# A nanobody on the DinB helical face: design rounds

The binder covers a stretch of the target's surface where helices meet a connecting loop. The surface is mixed: acidic side chains along one edge, a small greasy patch in the middle, and polar groups around it. The target is damage-inducible protein DinB from Cyanobacteriota, and the binder is a nanobody (VHH). Every structure and binding effect described here was computed; none was measured at the bench.

Target sequence: MITPIFLETMALYNKWQNENLFAICDELDDYQLHLSRGMFFDSILKTLNHIISVDEAIHSFIHTKNPPKLDLTFVPYPSYGELKSARSEFDENLVVESQVYLQNWLDEVFEFWSAKLNRNRKVPRSFYYVQMFNHQTHHRSQITTELHKMGIDYGNTDLPYNPYYEF

Starting binder sequence: QVQLVESGGGLVQAGGSLRLSCAASGFKNDILLSRWYRQAPGKEREWVAAIRNDGGRTYYADSVKGRFTISRDNAKNTVYLQMNSLKPEDTAVYYCNVREASSDGGYEDYWGQGTQVTVSA

A model of the two together, with the target as the first chain:
């Protein structure tokens, strides 16, 4: 069972990690952000855009139950300034979202027909929240790998050190 | 002792308005977040609206966005829910919830007893 407190914990973790990452990206120039680095999505900027594009698609599906139109080549925020603003707004909204919904919201089962798999899929809404968290962590690790190669200290990524998590 | 007392519920015709109040007392620490929930007969409790104490930013469930307004009067330590353009599907017991900061770095959630809202066709 995925609980509201787990959702809140991960929303706060993602916010913390994205703030750290964007603080570093603020010190990179456009050349460094756009540079082709052999990453799966080519550059740091494109990888950051991929993360939030998928976040927005999953979030829309969570709230509307309409299957998302996902284009993996889509770059919703080609300007770094717009990307940073969108990232910050999304993270703040997700934290509030994690603080207001009850267990029954998370447990609601989504069912839709998958033409690709030729069958119905049944998963609780909470699985889409967890997918969003896992997907963010996966792609952030691709960026922190590049930062390491550049000699940049990307800081602490360990959940127990999250400054937003209070006991 | 912490107390949350909801009031302002009642019977109203569709298209009408009601204003709910949630009077809070007995808190020793900062209130972080105030929320309204509702539970219709035979359904599970669902979130309606929230207001943050810092800066007063408000949030709404899609089903009530544009019709309901949450607000807070700090002098009266009271949270309000203004409900306009009411529909029969808004019929429910409405519950206030307040999140108080804890002295040990966490928080505590408190629930009121609820107030009935009935919207007739």
């Amino acid at each position: 069972m995925i609980t509201p407190i787990f959702l809140e914990t991960m929303a706060l973790y993602n916010k913390w990690q994205n703030e750290n990452l964007f603080a570093i990206c603020d010190e990179l120039d456009d050349y460094q952000l756009h540079l082709s680095r052999g990453m799966f999505f080519d550059s740091i900027l494109k990888t950051l855009n991929h993360i939030i594009s998928v976040d927005e698609a999953i979030h829309s599906f969570i709230h509307t139950k309409n299957p998302p139109k996902l284009d993996l080549t889509f770059v919703p925020y080609p300007s770094y300034g717009e990307l940073k603003s969108a990232r910050s707004e999304f993270d703040e909204n997700l934290v509030v979202e994690s603080q207001v919904y009850l267990q029954n919201w998370l447990d609601e089962v989504f069912e839709f027909w998958s033409a690709k798999l030729n069958r119905n899929r049944k998963v609780p809404r909470s699985f889409y929240y967890v997918q969003m968290f896992n997907h963010q962590t996966h792609h952030r690790s691709q960026i922190t790998t590049e930062l390491h190669k550049m000699g940049i200290d990307y800081g602490n990524t360990d959940l127990p050190y999250n400054p937003y998590y209070e006991f | 002792q912490v107390q949350l007392v909801e009031s302002g519920g009642g019977l109203v015709q569709a298209g009408g308005s009601l204003r709910l109040s949630c009077a809070a007392s007995g808190f020793k620490n900062d209130i972080l977040l105030s929320r309204w929930y509702r539970q219709a007969p035979g359904k599970e409790r669902e979130w309606v609206a929230a207001i943050r104490n810092d800066g007063g930013r408000t949030y709404y469930a899609d089903s009530v966005k544009g019709r309901f307004t949450i607000s807070r009067d700090n002098a009266k330590n009271t949270v309000y829910l203004q409900m306009n353009s009411l529909k029969p599907e808004d019929t429910a017991v409405y519950y206030c919830n307040v999140r108080e900061a804890s002295s040990d770095g966490g928080y505590e959630d408190y629930w009121g007893q609820g107030t009935q809202v009935t919207v007739s066709a």

Binder residues are numbered sequentially along the chain, not by an antibody scheme. In the starting model, Arg35 in CDR1 hydrogen-bonded to the backbone of the target's Gln99 and packed on its Val100. Framework residues Tyr37, Glu44, Arg45 and Trp47 covered target residues Val100 to Asn104. In CDR2, Arg57 paired with the target's Glu89 and hydrogen-bonded to Asn93, while Tyr59 lay on Val96. In CDR3, Arg99 and Tyr107 both reached the target's Glu8.

Each round below was built on the best design so far, the incumbent.

## Round 1: phenylalanine in place of Arg35

Arg35 sits in CDR1, facing the middle of the site. Its side chain hydrogen-bonded to the backbone of the target's Gln99 and packed against Val100. The edit put a flat, uncharged ring there. This binder carrying phenylalanine was predicted to underperform the incumbent by a wide margin, so Arg35 stayed. The model could not place the new side chain with confidence. A likely reason is that phenylalanine has no polar group on its side chain to replace the lost hydrogen bond.

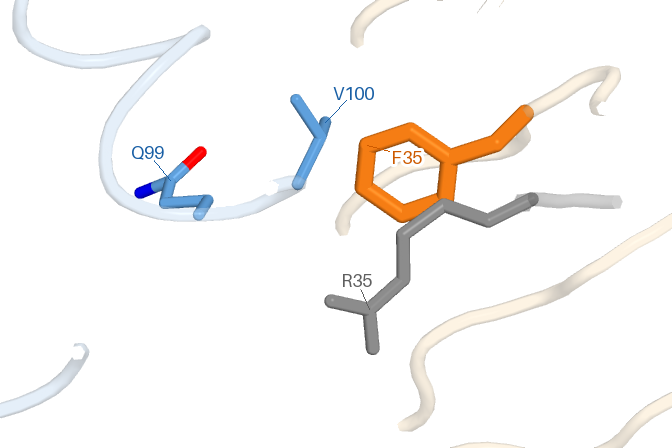
Phenylalanine in place of Arg35 near the target's Gln99 and Val100, with the old side chain gray, the new one orange and the target's residues blue. These views use one predicted model apiece and draw its polar contacts as dashes; a bond that most other predictions lack is treated as absent in the text.

## Round 2: phenylalanine in place of Asn29

Asn29, also in CDR1, made no lasting contact with the target. Following the edit to phenylalanine, predicted binding was essentially unaltered, and the incumbent was kept. The larger aromatic side chain found no steady partner either, which fits the flat result: the position appears to lie outside the interface.

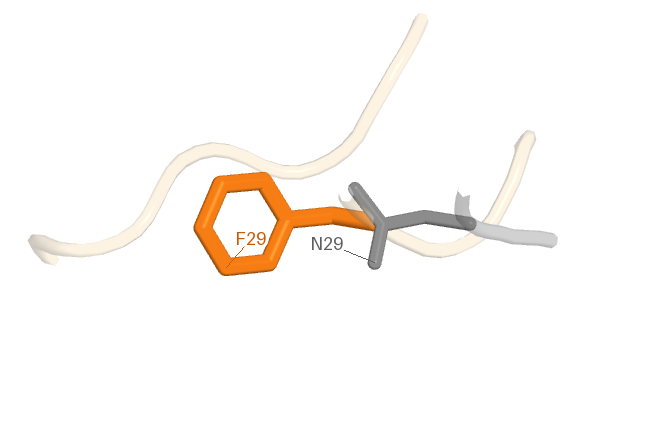
Phenylalanine in place of Asn29, with no target residue close enough to be drawn.

## Round 3: methionine in place of Leu33, lysine in place of Tyr59

Leu33 in CDR1 only grazed the target's Gln99, while Tyr59 in CDR2 packed on Val96. For this pair of edits, the model expected binding to fall sharply, and neither was kept. Both new side chains lacked a trustworthy placement. Lysine would put a charge where an aromatic ring had covered a greasy valine, a plausible cause, but this round alone could not separate the two edits.

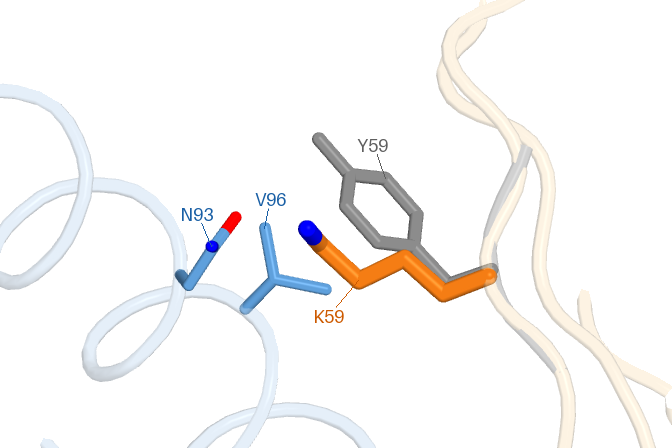
Lysine in place of Tyr59, laid onto the earlier design's pose, beside the target's Asn93 and Val96.

## Round 4: asparagine in place of Gly55

Gly55 is in the CDR2 loop and had no steady contact with the target. Where asparagine replaced it, the binder's predicted affinity climbed, and the edit was carried forward. Asparagine made no steady contact with the target either, so the contacts do not explain the gain. One tentative idea is that losing glycine's flexibility steadied the loop.

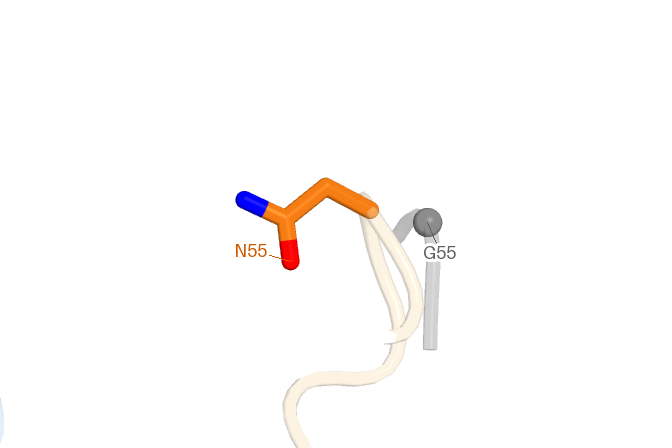
Asparagine in place of Gly55, with no target residue close enough to be drawn.

## Round 5: aspartate in place of Leu33, leucine in place of Arg35

Leu33 lightly touched the target's Gln99 and Val100. Arg35 still held the backbone of Gln99 and packed on Val100. The binder with both edits was predicted to underperform the incumbent by a large margin, and both were dropped. Neither new side chain could be placed reliably. Leucine cannot make arginine's side-chain hydrogen bond, which may have contributed, though the share owed to aspartate is unknown.

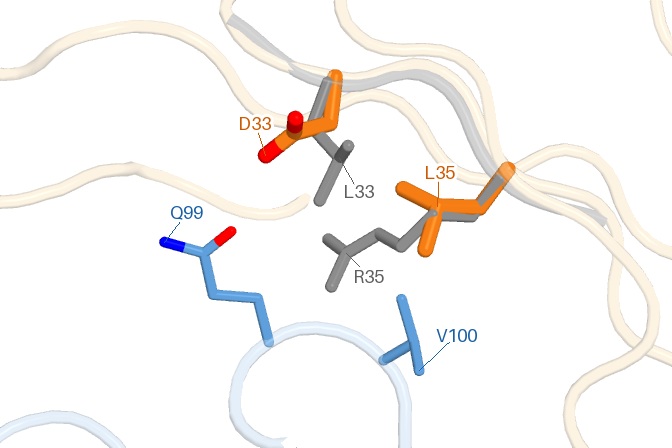
Aspartate in place of Leu33 and leucine in place of Arg35, laid onto the earlier design's pose, near the target's Gln99 and Val100.

## Round 6: glycine in place of Arg52

In the incumbent, Arg52 of CDR2 formed a salt bridge with the target's Glu92 and packed on Val96. The edit removed the whole side chain. This glycine-bearing binder was predicted to fall far behind the incumbent, so Arg52 remained. Glycine had no steady contact with the target. With no side chain, it could supply neither the charge nor the packing, which probably accounts for the loss.

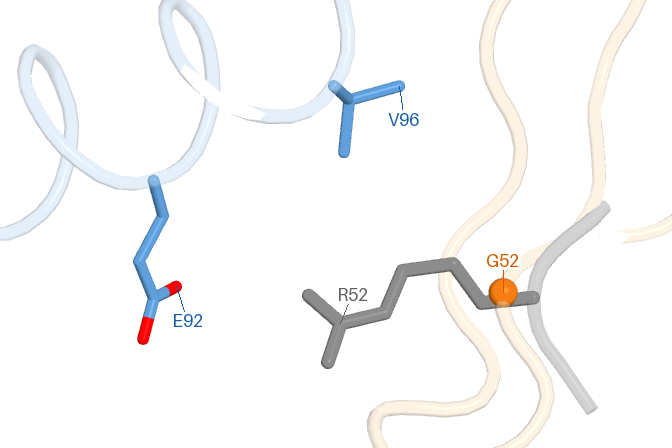
Glycine in place of Arg52, opposite the target's Glu92 and Val96.

## Round 7: tryptophan in place of Tyr59

Tyr59 packed on the target's Val96. Following the edit to tryptophan, a larger aromatic residue, predicted binding was about the same, and tyrosine was retained. Tryptophan still packed on Val96 and added a hydrogen bond to the target's Asn93. The likeliest reading is that either aromatic ring covers the valine well enough, and that the extra hydrogen bond brought little net benefit.

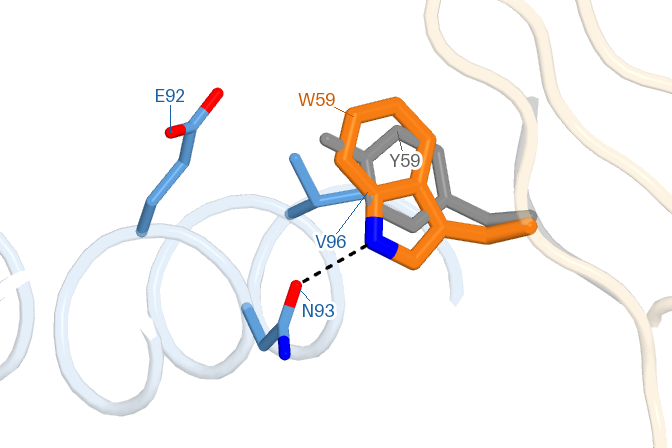
Tryptophan in place of Tyr59, near the target's Glu92, Asn93 and Val96.

## Round 8: methionine in place of Leu33, tryptophan in place of Arg99

Leu33 made only light contact with the target's Gln99 and Val100, whereas Arg99 in CDR3 formed a salt bridge with Glu8. For this combination, the model expected a large fall in binding, and the incumbent stood. Neither replacement had a dependable placement. Tryptophan carries no charge with which to answer Glu8, a probable handicap, but the edits were not tested apart here.

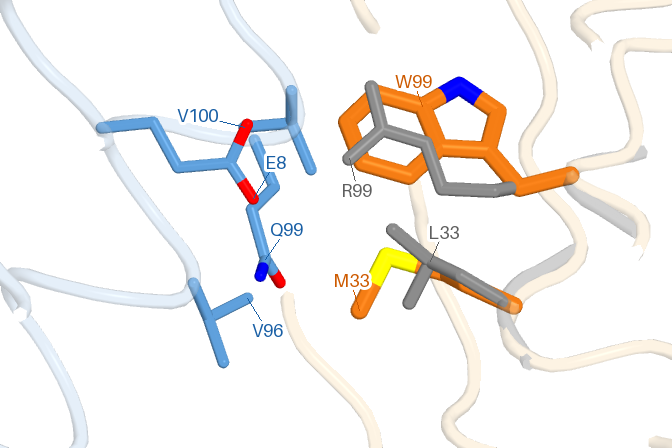
Methionine in place of Leu33 and tryptophan in place of Arg99, laid onto the earlier design's pose, near the target's Glu8, Val96, Gln99 and Val100.

## Round 9: lysine in place of Tyr59

This round made the lysine edit by itself, again replacing the ring that packed on the target's Val96. Where it was made, predicted affinity slipped badly, and Tyr59 stayed. Lysine could not be positioned with confidence. The result shows that this edit alone was enough for a large predicted loss, probably because a flexible, charged chain is a poor substitute for an aromatic ring over valine.

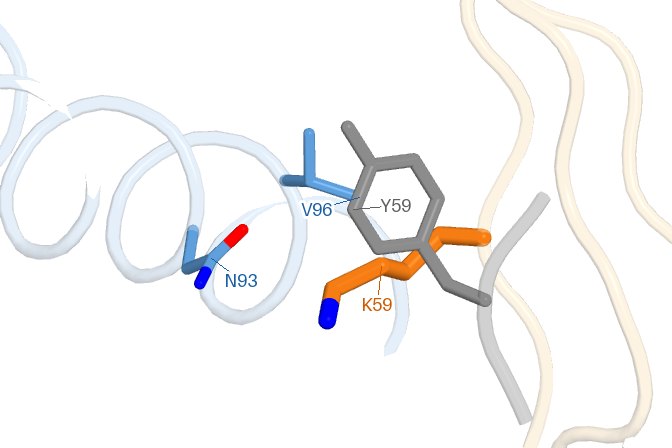
Lysine in place of Tyr59, beside the target's Asn93 and Val96.

## Round 10: methionine in place of Leu33, serine in place of Asp104

Leu33 still had only light contact with the target's Gln99 and Val100, and Asp104 in CDR3 had no steady partner. The binder with both edits was predicted to outbind the incumbent, and both were carried forward. Methionine packed on Gln99, serine came lightly against Phe167, and the backbone of the neighboring Gly106 gained a hydrogen bond with the backbone of the target's Glu166. Removing a negative charge near Glu166 may have helped, but the gain cannot be divided between the edits.

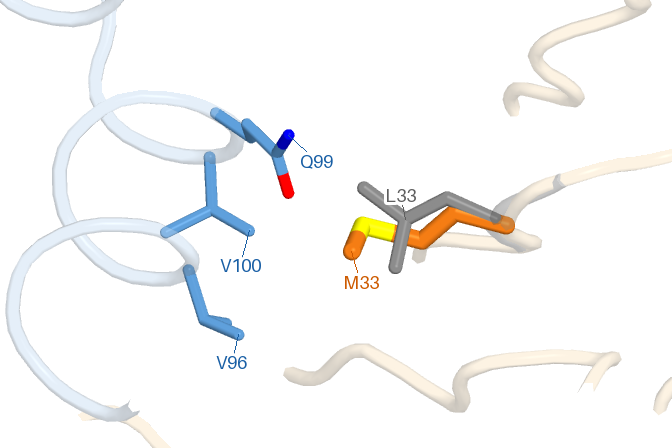
Methionine in place of Leu33, near the target's Val96, Gln99 and Val100.

## Round 11: lysine in place of Arg35, threonine in place of Tyr59

Arg35 held the backbone of the target's Gln99 and packed on Val100; Tyr59 packed on Val96. This doubly edited binder was predicted to be far weaker than the incumbent, and neither edit was kept. Neither new side chain settled into a reliable position. Threonine is small and has no ring to cover Val96, which may be part of the reason. Whether lysine alone could stand in for Arg35 remains untested.

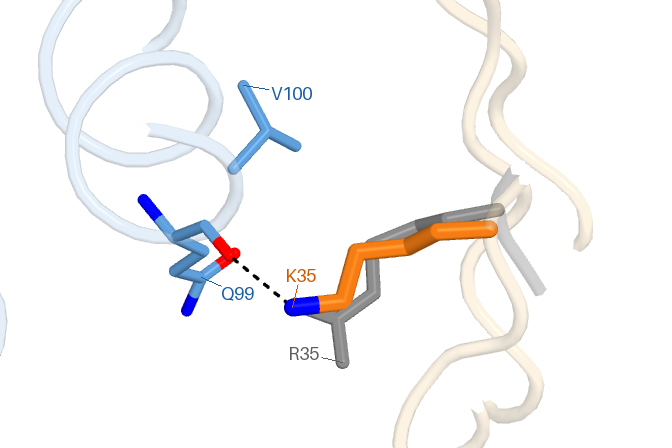
Lysine in place of Arg35, near the target's Gln99 and Val100.

## Round 12: threonine in place of Lys28

Lys28 in CDR1 had no steady contact with the target. Following its replacement by threonine, predicted binding was practically unchanged, so lysine stayed. Threonine also lacked a steady contact. The backbone hydrogen bond between Gly106 and the target's Glu166 disappeared from the model, yet the prediction held, suggesting that this bond was not decisive.

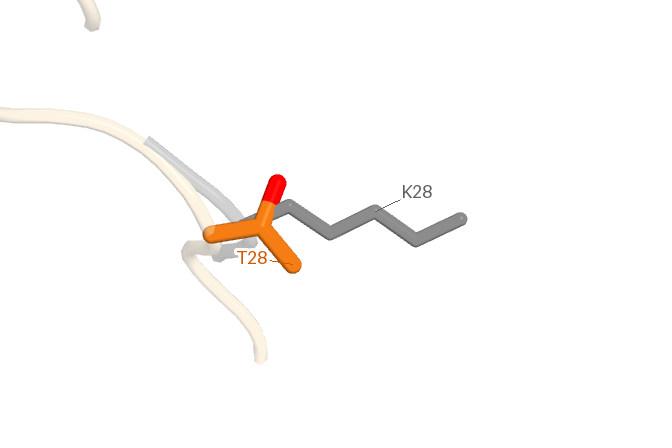
Threonine in place of Lys28, with no target residue close enough to be drawn.

## Round 13: glutamine in place of Met33, phenylalanine in place of Gly105

Met33 packed on the target's Gln99, and Gly105 in CDR3 lightly touched Glu166 and Phe167. For the two edits together, the model expected binding to drop steeply, and both were rejected. Glutamine did hydrogen-bond to Gln99, and phenylalanine kept a slight contact with Phe167. But Arg99 and Tyr107 lost their polar links to Glu8, and Gly106 lost its bond to Glu166. The bulk of phenylalanine may have disturbed CDR3, though the pairing leaves this unproven.

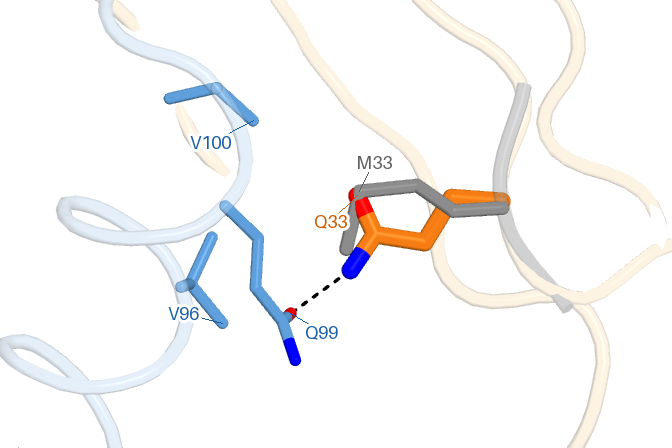
Glutamine in place of Met33, near the target's Val96, Gln99 and Val100.

## Round 14: tyrosine in place of Arg52

Arg52 was again paired with the target's Glu92. Where tyrosine took its place, predicted affinity climbed, and the edit was carried forward. Tyrosine packed on Val96 and Gln99 and hydrogen-bonded to Gln99, while framework Trp111 gained packing on Leu102. Arg57 lost its salt bridge with Glu89. Tyrosine's mix of ring and polar group probably suited this partly greasy, partly polar spot, more than making up for the lost charge pairs.

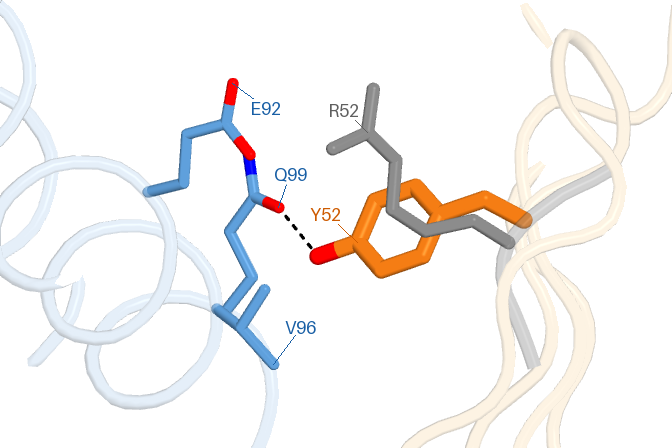
Tyrosine in place of Arg52, near the target's Glu92, Val96 and Gln99.

## Round 15: valine in place of Tyr59

Tyr59 still packed on the target's Val96. The binder with valine was predicted to underperform the incumbent, a plain loss rather than a drastic one, and Tyr59 stayed. Valine kept contact with Val96, but Arg35 lost its packing on Val100, and Tyr107 exchanged its hydrogen bond to Glu8 for packing on Ile5. Valine is greasy but smaller than tyrosine, so it probably covered less of the surface.

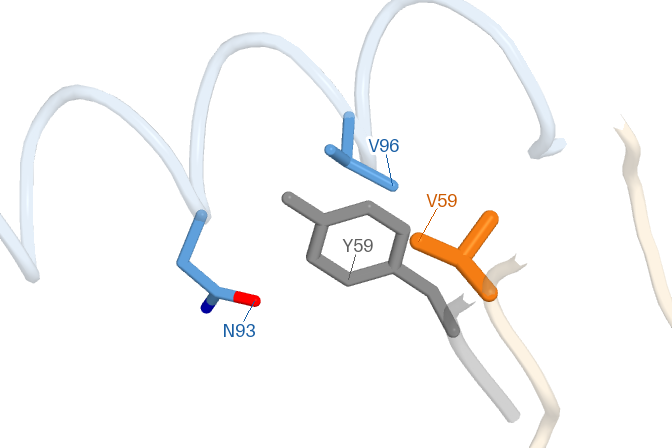
Valine in place of Tyr59, near the target's Asn93 and Val96.

## Round 16: histidine in place of Arg57

By now Arg57 in CDR2 made only a faint contact with the target's Glu92. The histidine-bearing binder was predicted to match the incumbent closely, and the edit was not adopted. Histidine had no steady contact. Little was there to lose, which probably explains the level result.

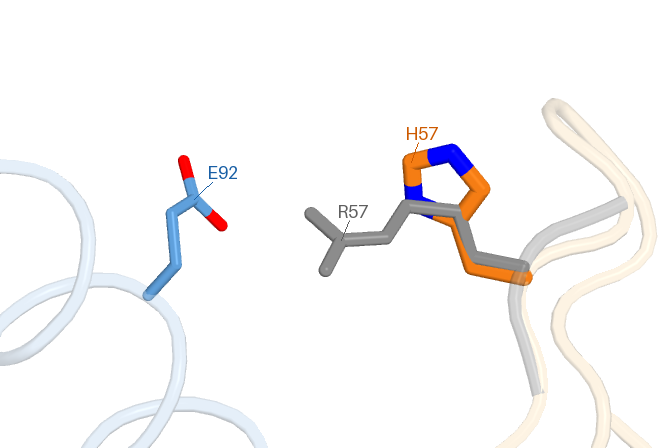
Histidine in place of Arg57, near the target's Glu92.

## The final design

The best design carried methionine at 33, tyrosine at 52, asparagine at 55 and serine at 104. It was predicted to bind far better than the starting nanobody, with a confidently modelled interface.

Final binder sequence: QVQLVESGGGLVQAGGSLRLSCAASGFKNDILMSRWYRQAPGKEREWVAAIYNDNGRTYYADSVKGRFTISRDNAKNTVYLQMNSLKPEDTAVYYCNVREASSSGGYEDYWGQGTQVTVSA

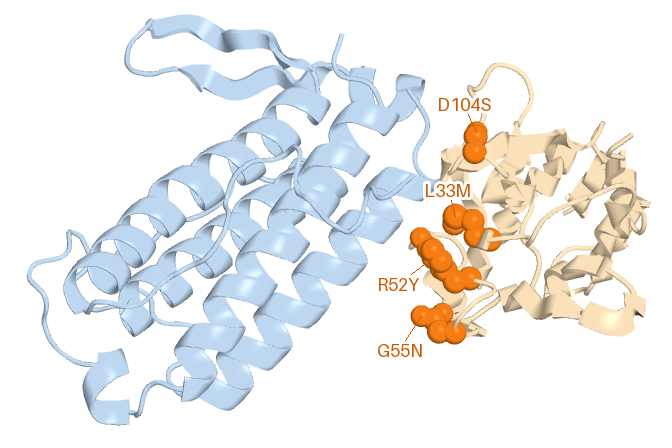
The whole final complex, with the target pale blue, the binder pale orange and the side chains that differ from the start shown as orange spheres.

## What this target wants from a binder

The predictions favor an aromatic side chain at position 59, over the target's Val96. Tyrosine and tryptophan were level, valine was worse and lysine much worse; threonine failed only in company. At position 52, they favor tyrosine, which reaches both Val96 and Gln99. Arginine served less well there, and glycine, with no side chain, was poor.

Arginine is the safest choice at 35, where it holds the backbone of Gln99 and packs on Val100. Phenylalanine alone was costly, while leucine and lysine were tried only alongside other edits. Arg99, facing the acidic Glu8, also looks worth keeping, though its one replacement was paired. Methionine at 33 and serine at 104 came through together, so their separate worth is open. Asparagine at 55 helped for reasons the contacts do not show.

Positions 28 and 29 appear tolerant, as does 57 once tyrosine is at 52. The framework contacts around Val100 to Asn104 were never varied, so their importance is presumed. The main things to avoid are losing the ring at 59, emptying position 52, and giving up the polar reach of Arg35.